# Substitutions in a minibinder against a Lewinella DUF3293 protein

The surface covered by the binder combined hydrophobic and aromatic side chains on β-strands with flanking helices and loops, including a stretch near the C-terminus. It belonged to a DUF3293 domain-containing protein from Lewinella sp. 4G2, and the sequence used may represent one domain of that protein. The 89-residue minibinder met it with its second and third helices.

Target sequence: MAHSGRKGTESQTMHLPGVAPAFHPALHREYCASVYVCHNFRLRSGSPNASFTDWIAARGYSSYAFLTAYNPYSNRQLSRADNLALAQVLRNRIKDLAIDAVPAAAVDVTGTWPEEVGLMLLGVDLGTALQLGREFQQNAILYGKTGNAAAVLWCECRLPSPI

Starting binder sequence: MTKEEVEAELDRLRKRYDEIEAKSYLMPGDPRFDDKMVMAKYLLDMLAVILEANDDISPWQPLIELKRRHIRELLAILEEMIRERIRSQ

Predicted starting complex, target first:
Amino acid sequence: MAHSGRKGTESQTMHLPGVAPAFHPALHREYCASVYVCHNFRLRSGSPNASFTDWIAARGYSSYAFLTAYNPYSNRQLSRADNLALAQVLRNRIKDLAIDAVPAAAVDVTGTWPEEVGLMLLGVDLGTALQLGREFQQNAILYGKTGNAAAVLWCECRLPSPI
Amino acid sequence: MTKEEVEAELDRLRKRYDEIEAKSYLMPGDPRFDDKMVMAKYLLDMLAVILEANDDISPWQPLIELKRRHIRELLAILEEMIRERIRSQ
């Protein structure tokens, strides 16, 4: 059912494949305030999480990225069915790339917007994580490396052509 | 620039940001100031992540230079906004 037809039409017509929107301070604040839930871990932008990085180190990894396919470019008018279909495309893509991943979600602790289900990608390099975020039309991802604070990074950040 | 030289400049830019933040009480509720502060902090954090994530920063150098310039421009604007507020008191 097309619950979001009125509000979604404006967002849908403004999106171009592979072109990420510019940085938006209000959205950035929301992303940084979110809790990123994975297994029994709760990750926050700006904080390291030694328990989580020890856990992924036991699996052979020293980096991670949260990625969702929900609500491309913050279009919160998509139906649940649409978001579930995008989530399946993401899972298939990650499997095709042979990237290890575990279920995860971005949770708004204020309850203002519903959680966004996604994947915690393990052992992924920063450039690949940002490229995947652009492929799935996301404004931003969460990225972290062992020993460092996790950070919200906007997908408009891209590598130039290989030299 | 070497990675070490980029890191040194980011340290200096972060110190400028911290000095502006310490004076942010002069700009209560001004969205133009607040939004630029959020953007400047983000750009500093983004470059820190890029440097932390990559031993070889050569592929990132054009992006790093562009964003360093953007940070310098934002900090200059923010510093002038504070100076103007002080002059108007």
């Amino acid at each position: 059912m097309a619950h979001s037809g009125r509000k979604g039409t404006e967002s849908q017509t403004m999106h171009l494949p592979g072109v990420a929107p510019a940085f938006h301070p209000a959205l950035h604040r929301e992303y940084c305030a979110s809790v990123y839930v994975c297994h029994n871990f709760r990750l926050r932008s700006g904080s390291p999480n030694a328990s989580f990085t020890d856990w992924i180190a036991a699996r052979g990894y020293s980096s991670y990225a949260f990625l969702t396919a929900y609500n491309p470019y913050s279009n919160r008018q998509l139906s649940r069915a649409d978001n579930l279909a995008l989530a399946q495309v993401l899972r298939n893509r990650i499997k095709d790339l042979a990237i290890d991943a575990v279920p995860a979600a971005a949770v708004d602790v204020t309850g203002t917007w519903p959680e966004e289900v996604g994947l915690m990608l393990l052992g992924v390099d920063l450039g690949t994580a940002l490229q995947l975020g652009r492929e799935f039309q996301q404004n931003a991802i969460l990225y972290g490396k062992t020993g460092n604070a996790a950070a919200v990074l906007w997908c408009e950040c891209r590598l130039p052509s290989p030299i | 620039m070497t990675k070490e030289e980029v890191e040194a400049e980011l340290d200096r830019l972060r110190k400028r940001y911290d000095e502006i933040e310490a004076k942010s009480y002069l700009m209560p509720g001004d969205p133009r100031f607040d939004d630029k502060m959020v953007m400047a902090k983000y750009l500093l954090d983004m470059l820190a992540v890029i440097l932390e994530a990559n031993d070889d920063i050569s592929p990132w150098q054009p992006l790093i230079e562009l964003k360093r310039r953007h940070i310098r421009e934002l900090l200059a604007i923010l510093e002038e906004m504070i100076r103007e507020r002080i002059r108007s008191q």

All structures and binding effects here were computed, not measured, and may be mistaken. Each mutant was made from, and compared with, the best design so far. Substitutions are always in the binder, and target residues are marked as such.

## A53K

A53, in helix 2, rested against target L126 and Y143. With lysine there, predicted binding was much weaker. No reliable pose emerged, suggesting that this hydrophobic spot could not accommodate a long, charged side chain.

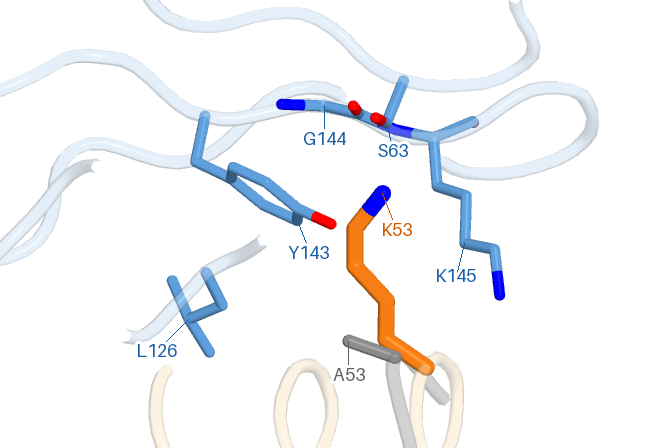
A53K laid onto the earlier pose near target L126, Y143 and K145, with the old side chain gray, the new one orange and target residues blue. Dashes in these pictures mark polar contacts in a single prediction; only those that persist from model to model count as bonds in the text.

## D34P+L63M

D34 in helix 2 grazed target R29, while L63 in helix 3 brushed target C157 and R158. Predicted affinity was lower for this mutant. P34 stayed marginal, M63 settled against target C157 and binder P59 reached target P160, but binder V49 lost target L153. That loss, or strain from a helical proline, may have outweighed the gains.

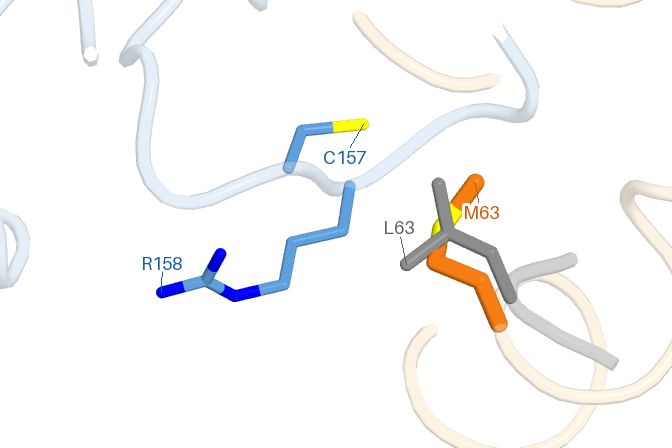
L63M beside target C157 and R158.

## E52P

E52 lay in helix 2 against target N148. Proline greatly reduced predicted binding. It hardly reached N148, and despite gains elsewhere, binder A53 and W60 both lost target L126, with W60 also leaving target G127. Proline cannot donate a backbone hydrogen bond, so it probably distorted this end of the helix.

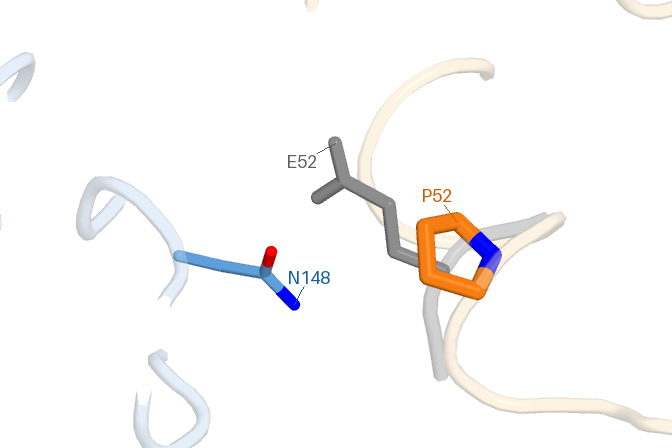
E52P next to target N148.

## Y42H

Y42, midway along helix 2, sat among target F23, H28, L153 and W154 and hydrogen-bonded to the W154 backbone. Histidine improved predicted binding, and this mutant became the best design so far.

H42 kept those neighbors but bonded to the backbone of target V152. Binder V38, M39 and L43 gained contacts with target H28, P160 and L159, respectively, while losses included the salt bridge from binder K67 to target E156. The smaller ring may have let the helix seat better while still offering a polar group to the strand.

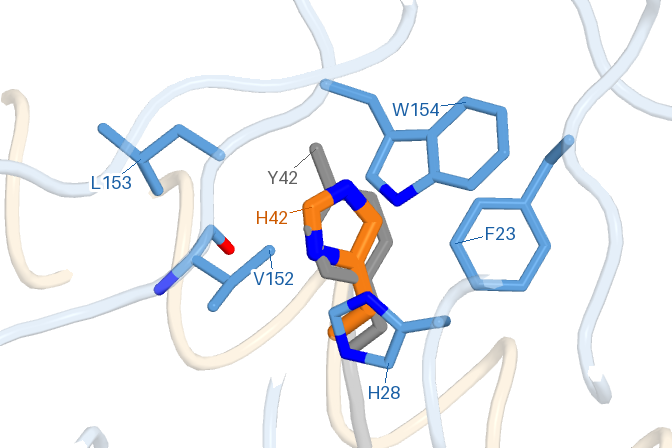
Y42H among target F23, H28, V152, L153 and W154.

## D34P+V38E+H42A

In helix 2, the D34 backbone now hydrogen-bonded to target R29, V38 touched target F23, P25, H28 and R29, and H42 occupied its aromatic site. The mutant was predicted to bind far more weakly and could not be placed with confidence. Removing the ring, burying a charge or introducing proline could each have contributed.

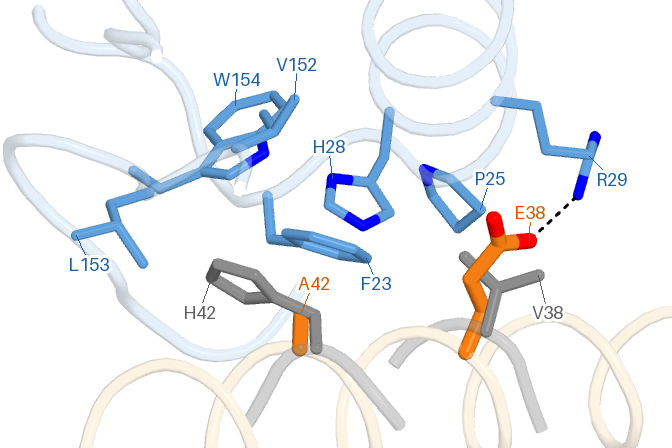
V38E and H42A with target F23, P25, H28, R29 and W154.

## M46W+E52N

M46 in helix 2 only skimmed target L153 and W154 at this stage, and E52 hydrogen-bonded to target N148. Predicted affinity was much lower, with no dependable complex to inspect. Tryptophan may have been too bulky, or asparagine too short to reach its partner.

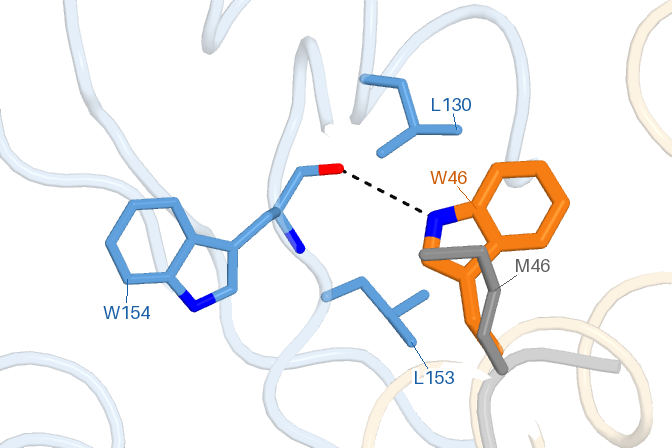
M46W near target L130, L153 and W154.

## V49R+E52R

V49 in helix 2 nestled against target Y143 and L153, about a turn from the bond between E52 and target N148. The paired arginines sharply reduced predicted binding and left the pose uncertain. Forcing a large, charged group into valine's hydrophobic site was a plausible cause, though neither change was tried alone.

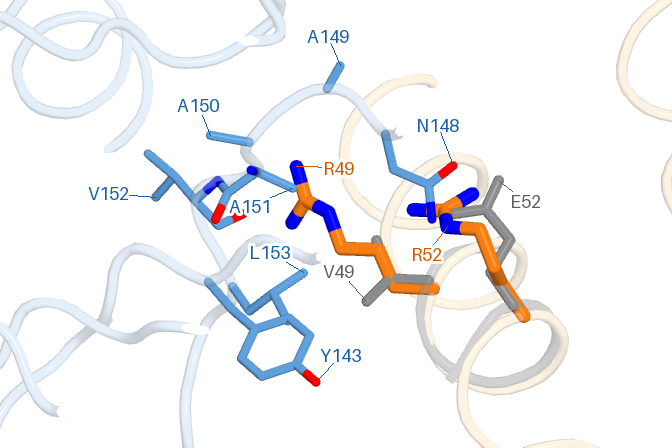
V49R+E52R overlaid on the earlier pose, with target Y143, N148 and L153.

## H42I+A53I

H42 supplied ring packing and a hydrogen bond to the backbone of target V152, while A53 touched target L126. Predicted binding became far weaker, and no convincing arrangement was found. Isoleucine would lose the hydrogen bond at position 42 and might crowd position 53.

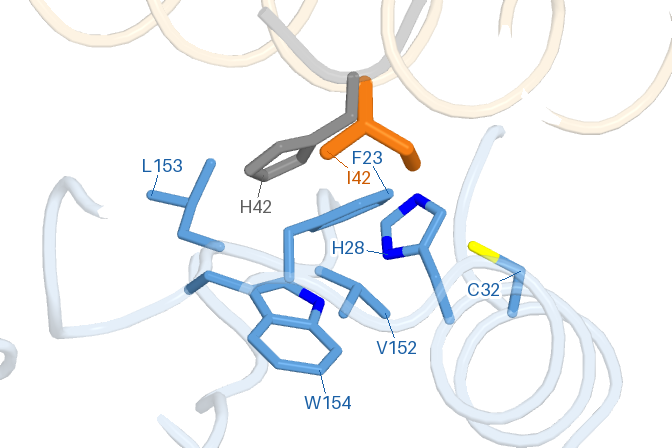
H42I placed on the earlier pose among target F23, H28, V152 and W154.

## D34W+V49L+H70M

D34 bonded through its backbone to target R29, V49 met target Y143 and L153, and H70 in helix 3 leaned on target L159. This combination had much lower predicted affinity. Without a trustworthy pose, contacts could not explain why, although even leucine may have been too large at position 49.

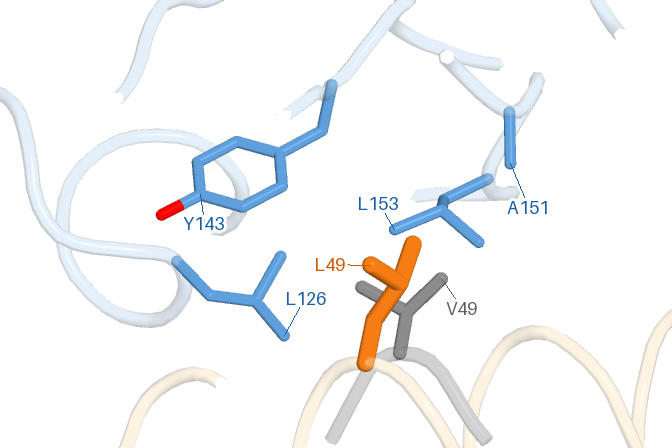
V49L beside target L126, Y143, A151 and L153.

## D35E+M39L+E73V

In helix 2, D35 touched target P25 and formed a salt bridge with target R29, while M39 spanned target F23 and P160. E73 in helix 3 just reached target I163. Predicted binding was greatly reduced, and the binder's placement was unresolved. Although D35E and M39L were chemically conservative, changes in reach and branching may have spoiled the fit.

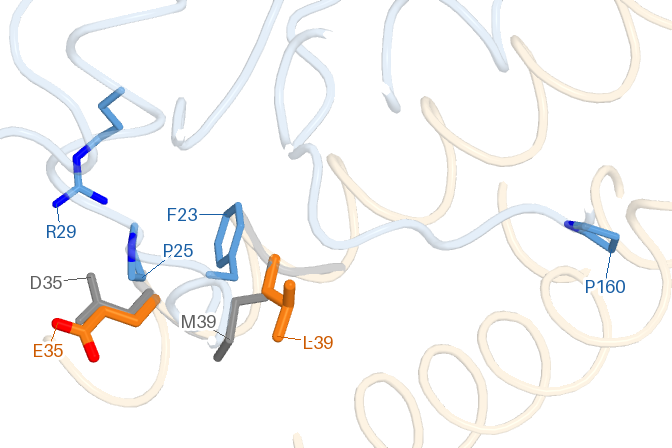
D35E and M39L with target F23, P25, R29 and P160.

## E52Q+H70D

E52 held its hydrogen bond to target N148, and H70 lay against target L159. The mutant was predicted to bind more tightly, so both substitutions were carried forward. Q52 only brushed target K145 and N148, while D70 stayed against target L159. These contacts did not explain the gain or show which change produced it.

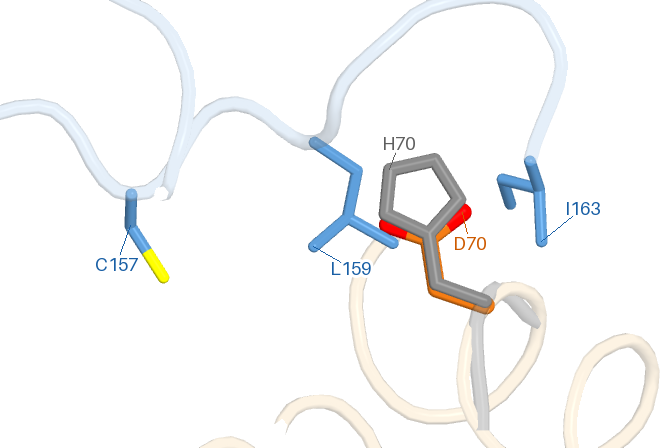
H70D near target C157, L159 and I163.

## E65K

E65, in helix 3, had no lasting contact with the target. Reversing its charge lowered predicted affinity. K65 was likewise out of contact, and binder M39 gained target L159, so the interface offered no clear reason for the decline.

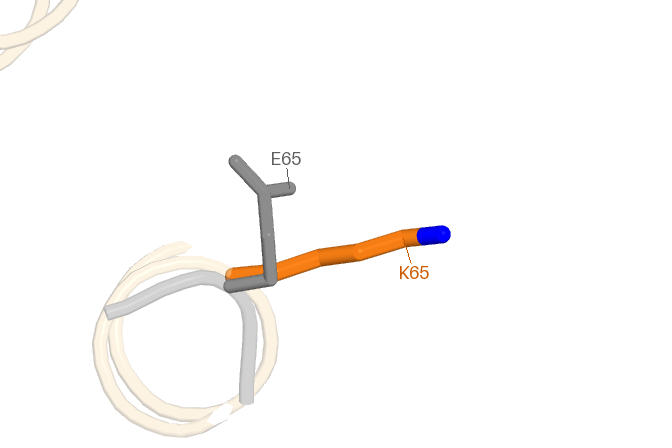
E65K, with no target residue close enough to be drawn.

## M39Y+H42Y+M46R

Along helix 2, M39 touched target F23 and P160, H42 sat among target F23, H28, L153 and W154, and M46 now met target L153 and C157. Together, the replacements made predicted binding much weaker.

The pose shifted. Y39 kept only target F23, Y42 lacked target L153, and binder V38 and L43 lost target H28 and L159, respectively. Y42 and R46 both hydrogen-bonded to the backbone of target W154, and binder K67 traded a bond to the backbone of target C157 for its earlier salt bridge. The new polar contacts apparently could not compensate for packing disturbed by larger side chains.

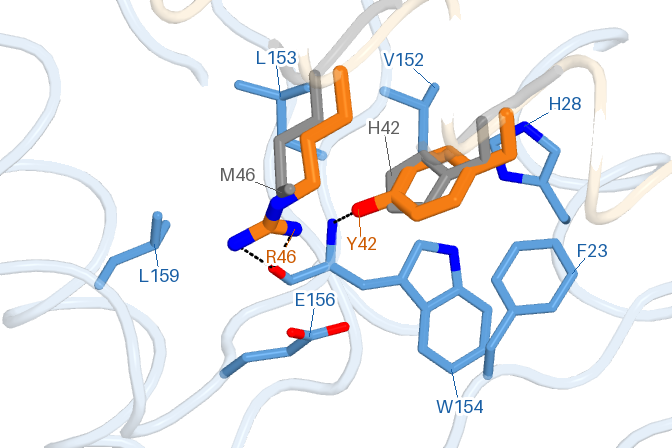
H42Y and M46R with target F23, H28, L153, W154, E156 and L159.

## A53L+N54I+K67L

A53 rested on target L126, which the loop residue N54 also grazed. K67 in helix 3 lay against target C157 and bonded to its backbone. Predicted affinity fell steeply, and no credible pose remained. Crowding at position 53 would fit the earlier mutants there, but losing lysine's hydrogen bond could also have mattered.

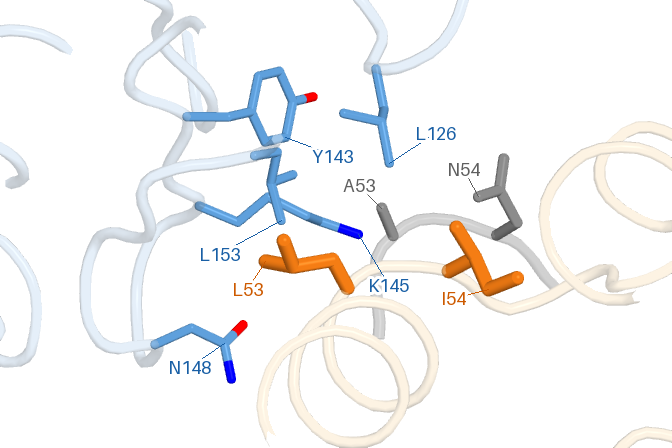
A53L and N54I near target L126, Y143, K145 and N148.

## D18A+D45T+M46F

Neither D18 in helix 1 nor D45 in helix 2 contacted the target consistently, whereas M46 lay against target L153 and C157. Predicted binding was stronger, and all three substitutions were kept.

F46 retained methionine's partners and added target L130, T45 lightly touched target A151, and A18 remained out of contact. Binder H42 lost target L153 but gained a bond to the backbone of target W154. Phenylalanine may have filled the hydrophobic patch more fully without tryptophan's bulk or arginine's charge, although removing the aspartates could also have helped.

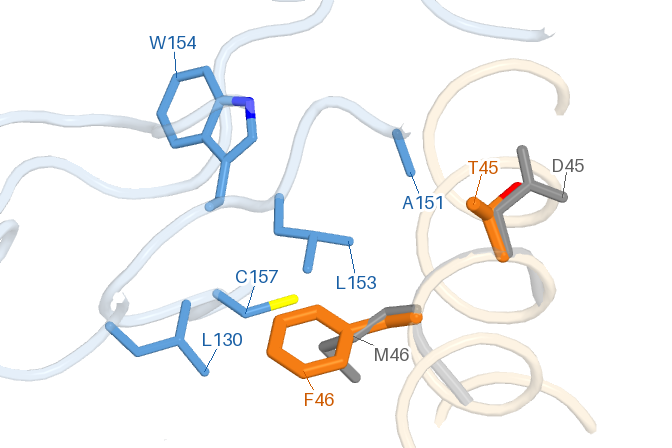
M46F and D45T with target L130, A151, L153, W154 and C157.

## D18A+Y42H+D45T+M46F+E52Q+H70D

The best design overall carried these six substitutions. Its predicted binding was far stronger than that of the starting design, and its interface was modelled with confidence.

Final binder sequence: MTKEEVEAELDRLRKRYAEIEAKSYLMPGDPRFDDKMVMAKHLLTFLAVILQANDDISPWQPLIELKRRDIRELLAILEEMIRERIRSQ

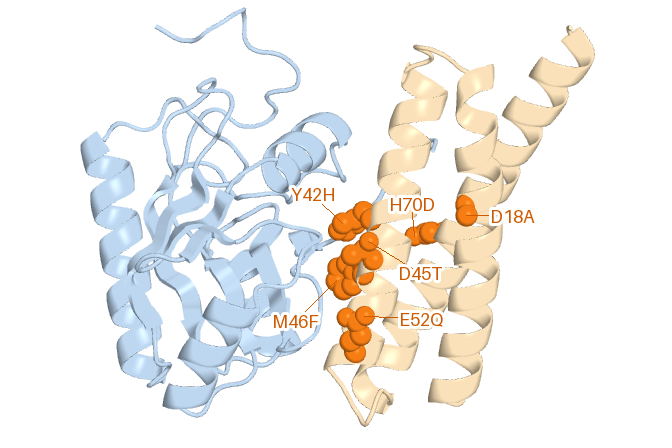
The whole final complex, with the target pale blue, the binder pale orange and side chains that differ from the start as orange spheres.

## What the predictions favored

Helix 2 carried most of the interface. At its center, the predictions favored histidine over tyrosine at position 42, the only gain traced to a single substitution. That compact polar ring lay against target F23, H28 and W154 and bonded to the strand backbone. Nearby, the acidic D35 paired with target R29, and hydrophobic V38 and M39 covered target F23 and P25. Farther along, aromatic F46 met target L130, L153 and C157, while the small, nonpolar V49 and A53 fitted beside target L126.

Helix 3 added the broad ring of W60 against target L126, G127 and L130, and a hydrogen-bond donor, K67, for the backbone of target C157. Binder L43 and D70 touched target L159, and binder K36, E73 and L74 gathered around target I163. Q52 and D70 were favored only as a pair, and F46 only together with A18 and T45.

The predictions argued directly against proline at binder position 52 and lysine at 53 or 65. Combined mutants also suggested, less certainly, avoiding larger residues at 49 and 53, loss of the ring at 42, tryptophan at 46, and charges at 38, 46 or 49. Overall, they favored closely fitted hydrophobic side chains around a small, hydrogen-bonding ring.